# Shaping a nanobody interface against ribosomal protein uL13

The site on bacterial uL13, a protein of the large ribosomal subunit, poses a mixed chemical problem. Its helices, strands and loops put lysines and arginines beside hydrophobic side chains and exposed backbone, so a binder has to accommodate charge, bury nonpolar surface and satisfy hydrogen bonds all at once.

Target sequence: MKTFTATPETVTRDWFVVDADGKTLGRIATEIALRLRGKHKPEYTPHVDTGDYIIVINAEKVTVTGNKAQGKTYYSHSGFPGGIKQISFEKLQAHKPEMIIEKAVKGMLPKGPLGRAMFRKLKVYAGAEHNHAAQQPQVLDI

Starting nanobody: EVQLVESGGGVVQPGGSLRLSCVASRIDVGMTEMAWYRQTPGNQRDWLATIIGYDLTFYADSVKGRFTVSRDNAKNTVYLQMNSLRPEDTALYYCRDDYSGYWGQGTLVTVSS

Modelled complex:
């Protein structure tokens, strides 16, 4: 069914849970961003938010690698004038593990009201428990 | 198919600077994890730097403070700014889309007196 165009009134949204334990940040962020944007759906329309809700658990256990290096510790540094102050991945992860995933995903979403709407559908939790049991989220194995 | 084309390599004296570019086709550099690697003859490719989305960057200890990765979404391009270059930075430099696994062709950087 590829001929219809989504509108806000016709979009259905599912809820998914992604377990970040053992996953690399970039891979999980890409998959989350694609689903928040709804590009995987047949009703996808560039100007309408067709995405799903994504719950991330165990954010504190996400890893960063140079794609192949396991166990290495990396430092985050934006390099942009007037950007965020430099902080090590280890320190940020220990203090605000949700922020790293949120920042990675936000950086992959459109700017402006559409992107903010997509970002609001992301719910990140440091540990294994979340507050969305009533939504009966489906496990997303990525 | 994904294509990545590196440029900006060349010969530079120690202490000098170079900026490498990686122009991507058929992917959106802002929707993936882009990384820079380098390789010397007879060795495996070494990871150097990663950019995820727009603002989130990571560096290997060997280049931290000297190299900066960035992107320009309008040009679908990722950059590696290399400062304070040393003879041991001489290598073939590659960009990679770490999500899909596609590599560029490489650009040669030579740091010599």
């Amino acid at each position: 069914m590829k001929t219809f165009t989504a509108t806000p009134e016709t979009v259905t949204r599912d809820w998914f849970v992604v377990d970040a334990d053992g996953k690399t940040l970039g891979r999980i962020a890409t998959e989350i961003a694609l689903r928040l944007r709804g590009k995987h759906k047949p009703e996808y329309t560039p100007h309408v938010d067709t995405g799903d809700y994504i719950i991330v658990i165990n954010a504190e256990k996400v890893t960063v690698t140079g794609n192949k290096a396991q166990g290495k510790t990396y430092y985050s540094h934006s390099g942009f004038p007037g950007g965020i102050k430099q902080i090590s991945f280890e320190k940020l992860q220990a203090h605000k593990p949700e922020m790293i995933i949120e920042k990675a995903v936000k950086g992959m979403l459109p700017k402006g009201p559409l992107g903010r709407a997509m970002f609001r559908k992301l719910k990140v939790y440091a540990g294994a428990e979340h507050n969305h049991a009533a939504q009966q989220p489906q496990v997303l194995d990525i | 198919e994904v294509q990545l084309v590196e440029s900006g390599g060349g010969v530079v004296q120690p202490g000098g600077s170079l900026r490498l570019s990686c122009v991507a086709s058929r992917i959106d550099v802002g929707m993936t994890e882009m990384a820079w690697y380098r390789q010397t003859p007879g060795n495996q490719r070494d990871w150097l730097a990663t950019i995820i989305g727009y603002d989130l960057t990571f560096y290997a200890d060997s280049v931290k403070g000297r190299f900066t990765v960035s992107r320009d979404n309008a040009k679908n391009t990722v950059y590696l700014q290399m400062n304070s270059l040393r003879p041991e930075d001489t290598a073939l430099y590659y960009c990679r889309d770490d999500y899909s696994g596609y590599w560029g062709q490489g650009t040669l950087v030579t740091v010599s007196s």

Residues are numbered sequentially along each chain, without an antibody numbering scheme. All structures and binding changes here come from computational modelling, not from measurement. Each variant is compared with the parent sequence, meaning the best design up to that point.

## D to Y at position 98

Predicted affinity falls sharply with this substitution. The binder's D98, in CDR3, only grazes target R27 and G66, yet with tyrosine the model finds no reliable binding arrangement. The ring may be too bulky here, though such light contacts say little about the cause.

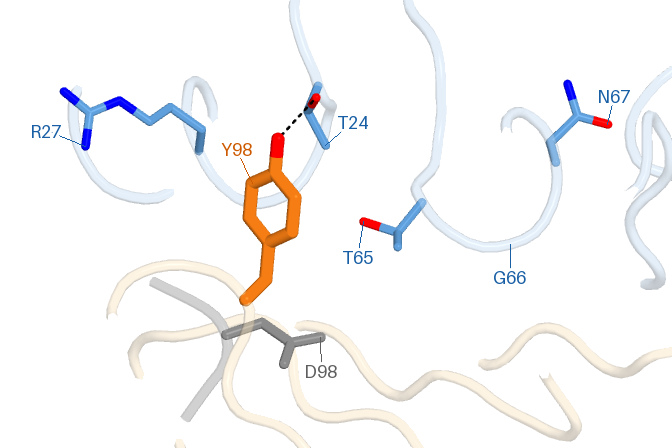
D to Y at position 98 near target R27 and G66, with the old side chain gray, the new one orange and target residues blue. Dashes in these pictures mark polar contacts in a single prediction; the discussion ignores those that don't recur across predictions.

## M to L at position 31

The leucine variant comes out behind in the prediction. In CDR1, M31 rests against target A33, L34 and M108, and its backbone hydrogen bonds to T30. Leucine gives no trustworthy docked structure. Both residues are hydrophobic, so this patch may need methionine's flexible, unbranched shape.

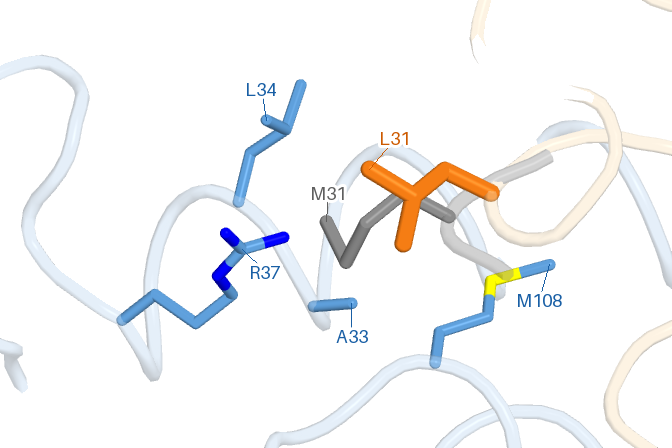
M to L at position 31, with target A33, L34, R37 and M108.

## D to Y at position 55

Predicted binding is stronger, and this variant becomes the parent sequence. CDR2 gives up the salt bridge from D55 to target K103, while the tyrosine lies against F80, K106 and G107. Binder T57 also gains a backbone hydrogen bond with target S76, and W47 and L56 add packing. Covering this surface is probably worth more than an ion pair that competes with water.

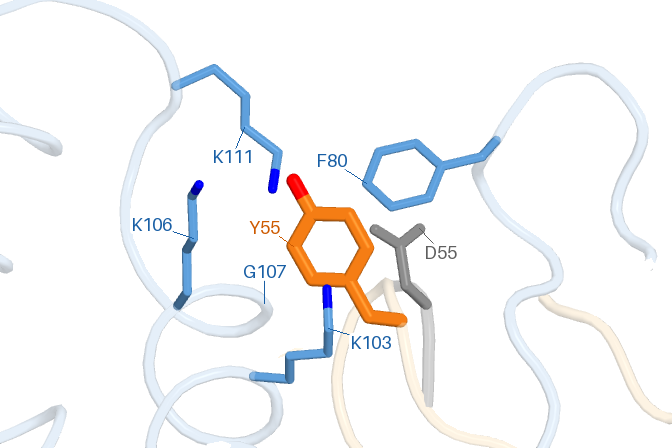
D to Y at position 55, with target F80, K103, K106 and G107.

## F to Y at position 58

Adding a hydroxyl makes predicted binding weaker. In CDR2, F58 sits among target L25, V64, T73, Y75 and F89. Tyrosine hydrogen bonds to the target's T65 backbone but loses L25, Y75 and F89, and binder T57 loses its bond to target S76. The hydroxyl seems to draw the ring out of a hydrophobic seat.

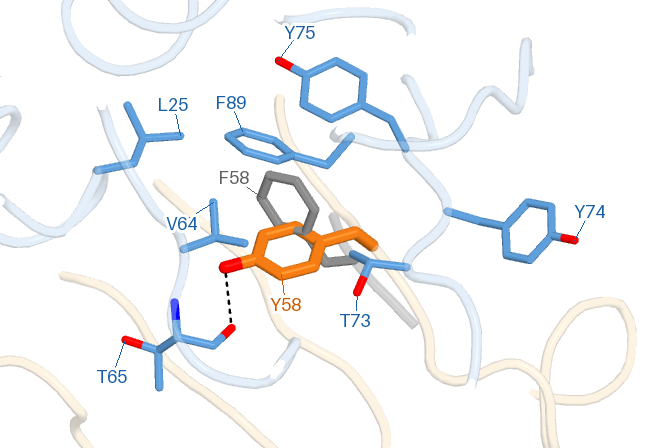
F to Y at position 58, with target L25, V64, T65 and F89.

## Y to H at position 55

With histidine, predicted affinity falls. The tyrosine's contacts with target F80, K106 and G107 give way to contact with H77, and binder T57 and Y99 lose hydrogen bonds to target S76 and R27. A smaller, more polar ring probably covers the helix surface less well.

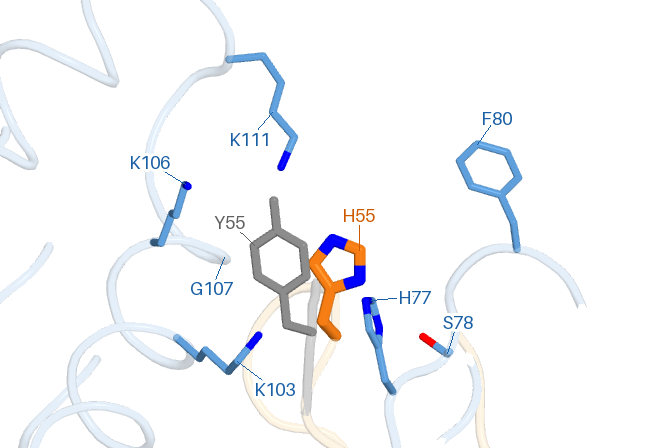
Y to H at position 55, with target H77, F80, K106 and G107.

## Y to G at position 99

Predicted binding is about the same, so the parent sequence stays. In CDR3, Y99 lies against target R27 and T30, hydrogen bonds to E31 and uses its backbone to bond to R27. Glycine keeps no lasting contact. Apparently the tyrosine's interactions bring little net benefit.

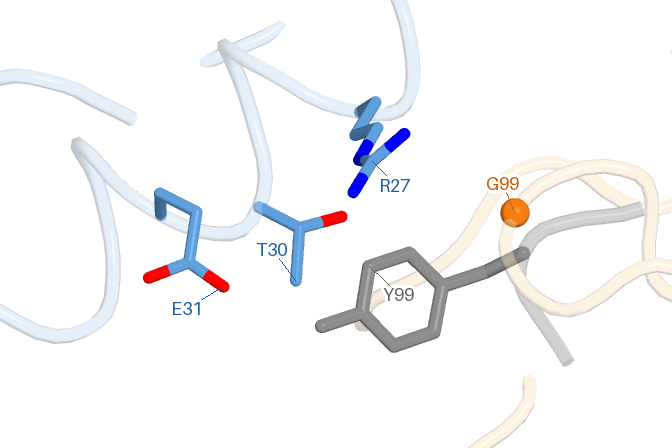
Y to G at position 99, with target R27, T30 and E31.

## I to L at position 52

This variant finishes level in the prediction and is not kept. Both CDR2 side chains touch target L25 and G26, and leucine also reaches A104 and M108. Elsewhere some packing is gained, but binder E33 and T57 lose hydrogen bonds to target T65 and S76. The gains and losses may cancel.

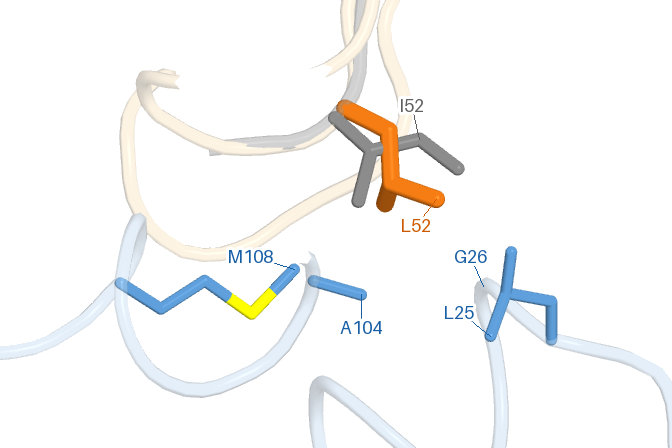
I to L at position 52, with target L25, G26, A104 and M108.

## L to K at position 56

Predicted binding is much weaker. The binder's L56, in CDR2, nestles against target Y75, K103 and A104, and the lysine variant cannot be placed with confidence. A likely reason is that it brings a positive charge into a largely nonpolar contact, next to a target lysine.

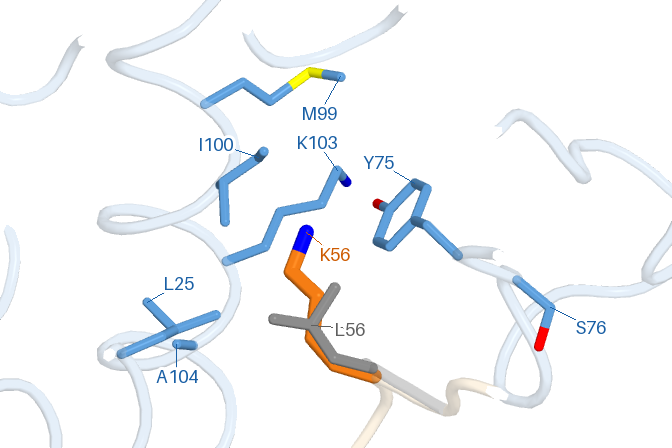
L to K at position 56, laid onto the parent's pose, with target Y75, K103 and A104.

## Y to W at position 59

Predicted affinity hardly moves, and tyrosine stays. The backbone of Y59, in CDR2, hydrogen bonds to that of target Y74, whereas tryptophan leans against Y74 instead. The larger ring appears to exchange one interaction for another without profit.

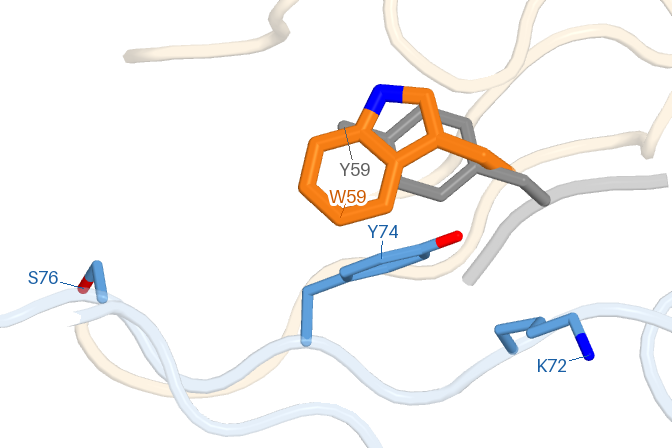
Y to W at position 59, with target K72, Y74 and S76.

## Y to R at position 54

Arginine comes out ahead in the prediction and is carried forward. Like tyrosine, this CDR2 residue touches target G107 and forms a backbone hydrogen bond with it. It also hydrogen bonds to the backbone of K106 and L109 and lies against K111, while binder I52 gains contact with target A104.

The guanidinium group probably satisfies carbonyls exposed where the target helix ends, which would explain how a positive residue can suit a spot flanked by lysines.

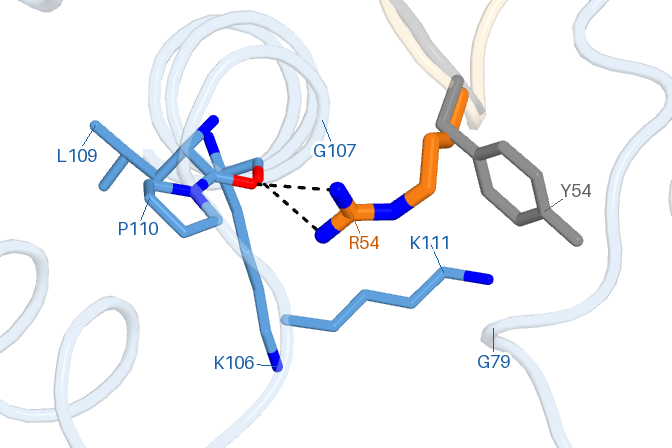
Y to R at position 54, with target K106, G107, L109 and K111.

## R to K at position 54

Lysine keeps the charge, but predicted affinity falls. The contacts with target G107 survive, the bonds to the K106 and L109 backbone go, and the new amine sits near the like charge of K111. This suggests that arginine's spread of hydrogen bond donors matters more than charge alone.

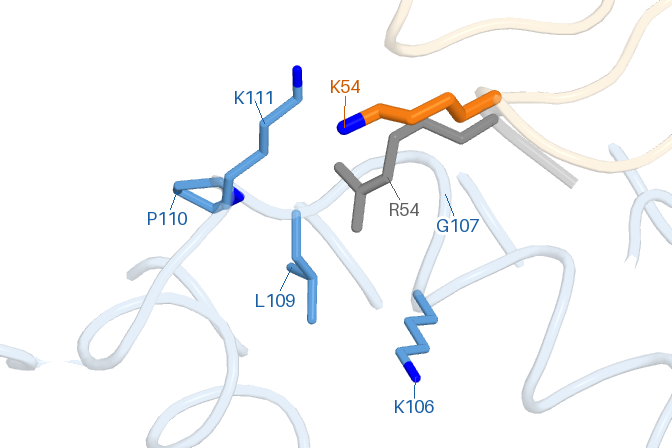
R to K at position 54, with target K106, G107, L109 and K111.

## R to N at position 54

The prediction puts asparagine behind the parent sequence. Its amide bonds to the target's G107 backbone, but the contacts with K106, L109 and K111 disappear. It is probably too short to span the end of the helix as arginine does.

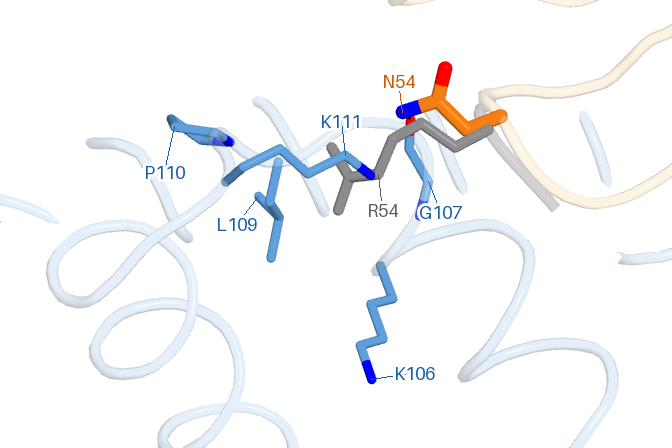
R to N at position 54, with target K106, G107 and L109.

## Y to F at position 55

Removing the hydroxyl leaves predicted binding essentially unchanged, and tyrosine is retained. Both rings lie against target K106 and G107, with phenylalanine touching K103 where tyrosine now touches H77. Taken with the aspartate and histidine results, this points to the six-membered aromatic ring as the useful feature.

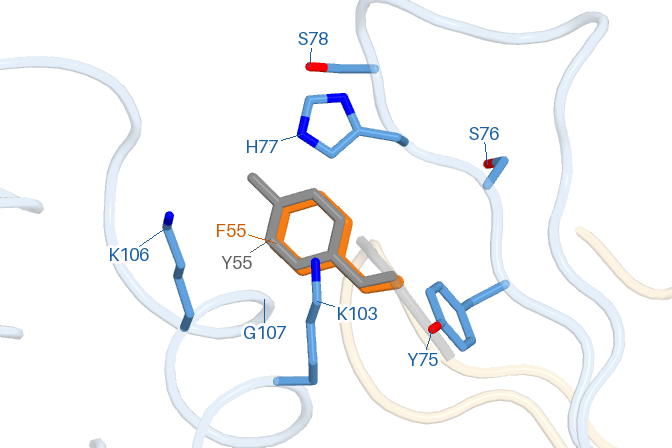
Y to F at position 55, with target H77, K103, K106 and G107.

## Y to N at position 99

Predicted affinity rises, making this the new parent sequence. Asparagine loses the bond to target E31 but keeps the packing and backbone bond with R27, and adds hydrogen bonds to T30 and the backbone of G26 and R27. Binder F58 also picks up target V64. A compact amide seems to match the polar groups at the start of this helix better than a ring does.

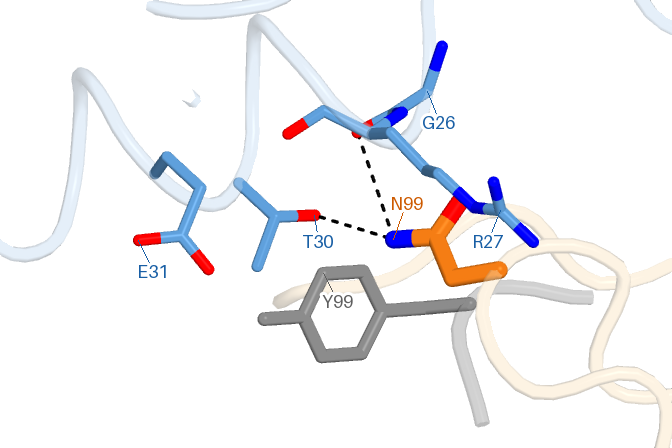
Y to N at position 99, with target G26, R27, T30 and E31.

## G to Y at position 53

This variant comes out far behind in the prediction. G53, in CDR2, just brushes target G107 and M108, and tyrosine leaves the model without a dependable complex. There may be no room for a ring, or the loop may need a backbone conformation that favors glycine.

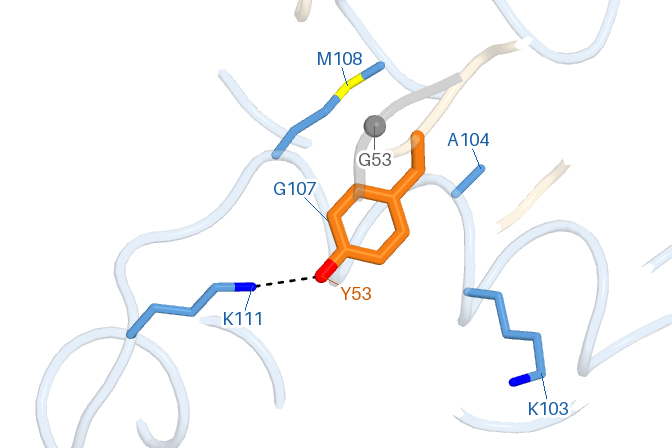
G to Y at position 53, with target A104, G107 and M108.

## Y to R at position 59

Predicted binding is comparable, so the substitution is not adopted. In the current parent sequence, Y59 pairs its backbone with target T73 and rests on Y75, while arginine only skims K72. Binder E33 gains a salt bridge to target K68, which W47 and T50 also touch, perhaps making up the loss.

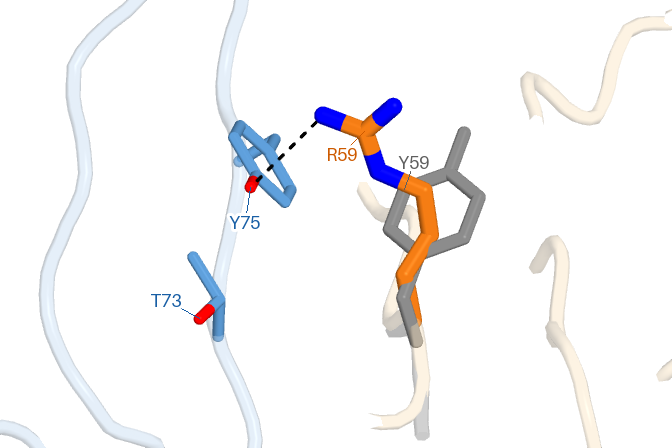
Y to R at position 59, with target T73 and Y75.

## N to Q at position 99

Lengthening the amide makes predicted binding weaker. Glutamine still bonds to target T30 and the G26 backbone, but the hydrogen bonds with R27 are lost, as is binder I52's contact with target A104. The extra methylene probably puts the amide out of register.

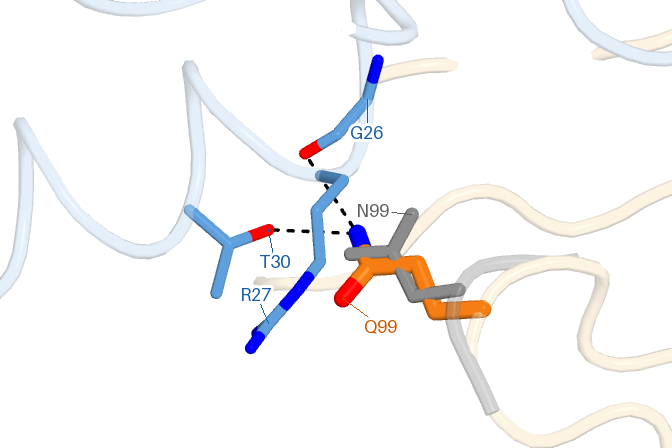
N to Q at position 99, with target G26, R27 and T30.

## N to S at position 99

Predicted affinity falls with serine. Of asparagine's contacts with target G26, R27 and T30, only the bond from the binder's backbone to R27 remains. A short hydroxyl side chain apparently cannot replace the amide's reach and its ability to both donate and accept.

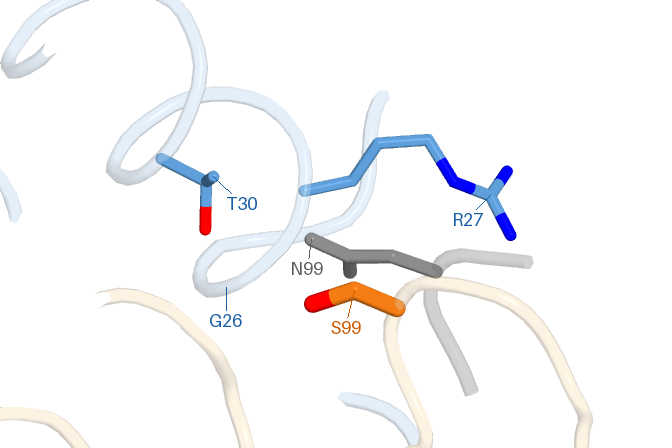
N to S at position 99, with target G26, R27 and T30.

## What this target wants from a binder

The best design carries Y to R at position 54, D to Y at position 55 and Y to N at position 99. Its predicted binding is much stronger than that of the starting nanobody, and its interface is modelled with confidence.

Final nanobody: EVQLVESGGGVVQPGGSLRLSCVASRIDVGMTEMAWYRQTPGNQRDWLATIIGRYLTFYADSVKGRFTVSRDNAKNTVYLQMNSLRPEDTALYYCRDDNSGYWGQGTLVTVSS

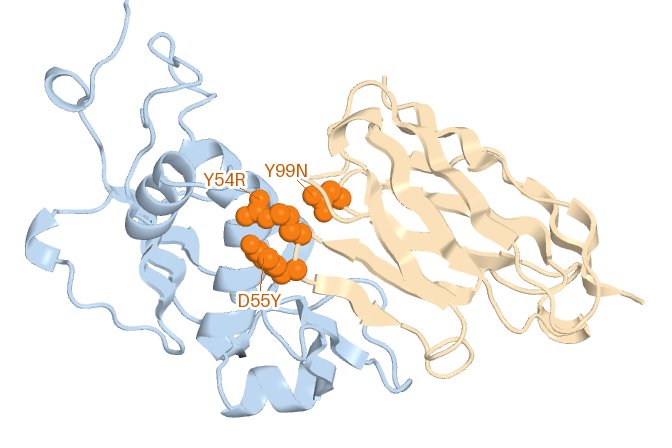
The final complex, with the target pale blue, the binder pale orange and side chains that differ from the start as orange spheres.

The predictions favor an interface built mainly on CDR2. They prefer arginine at binder position 54, reaching the backbone of target K106 and L109, and tyrosine or phenylalanine at 55, over K106 and G107. Hydrophobic packing comes from binder L56 against target Y74, K103 and A104, and F58 against V64, Y74 and F89. Binder T57 and Y59 pair their backbones with target Y75 and T73. Position 52 accepts isoleucine or leucine, and 59 tolerates quite different side chains.

Outside CDR2, the predictions favor methionine at binder position 31, against target A33, L34 and M108, and asparagine at 99, bonding to G26, R27 and T30.

They argue against tyrosine at binder positions 53 and 98, leucine at 31, lysine at 56 and an added hydroxyl at 58. They also discourage seemingly close replacements such as lysine at 54 or glutamine at 99, where the exact placement of hydrogen bonds appears to matter.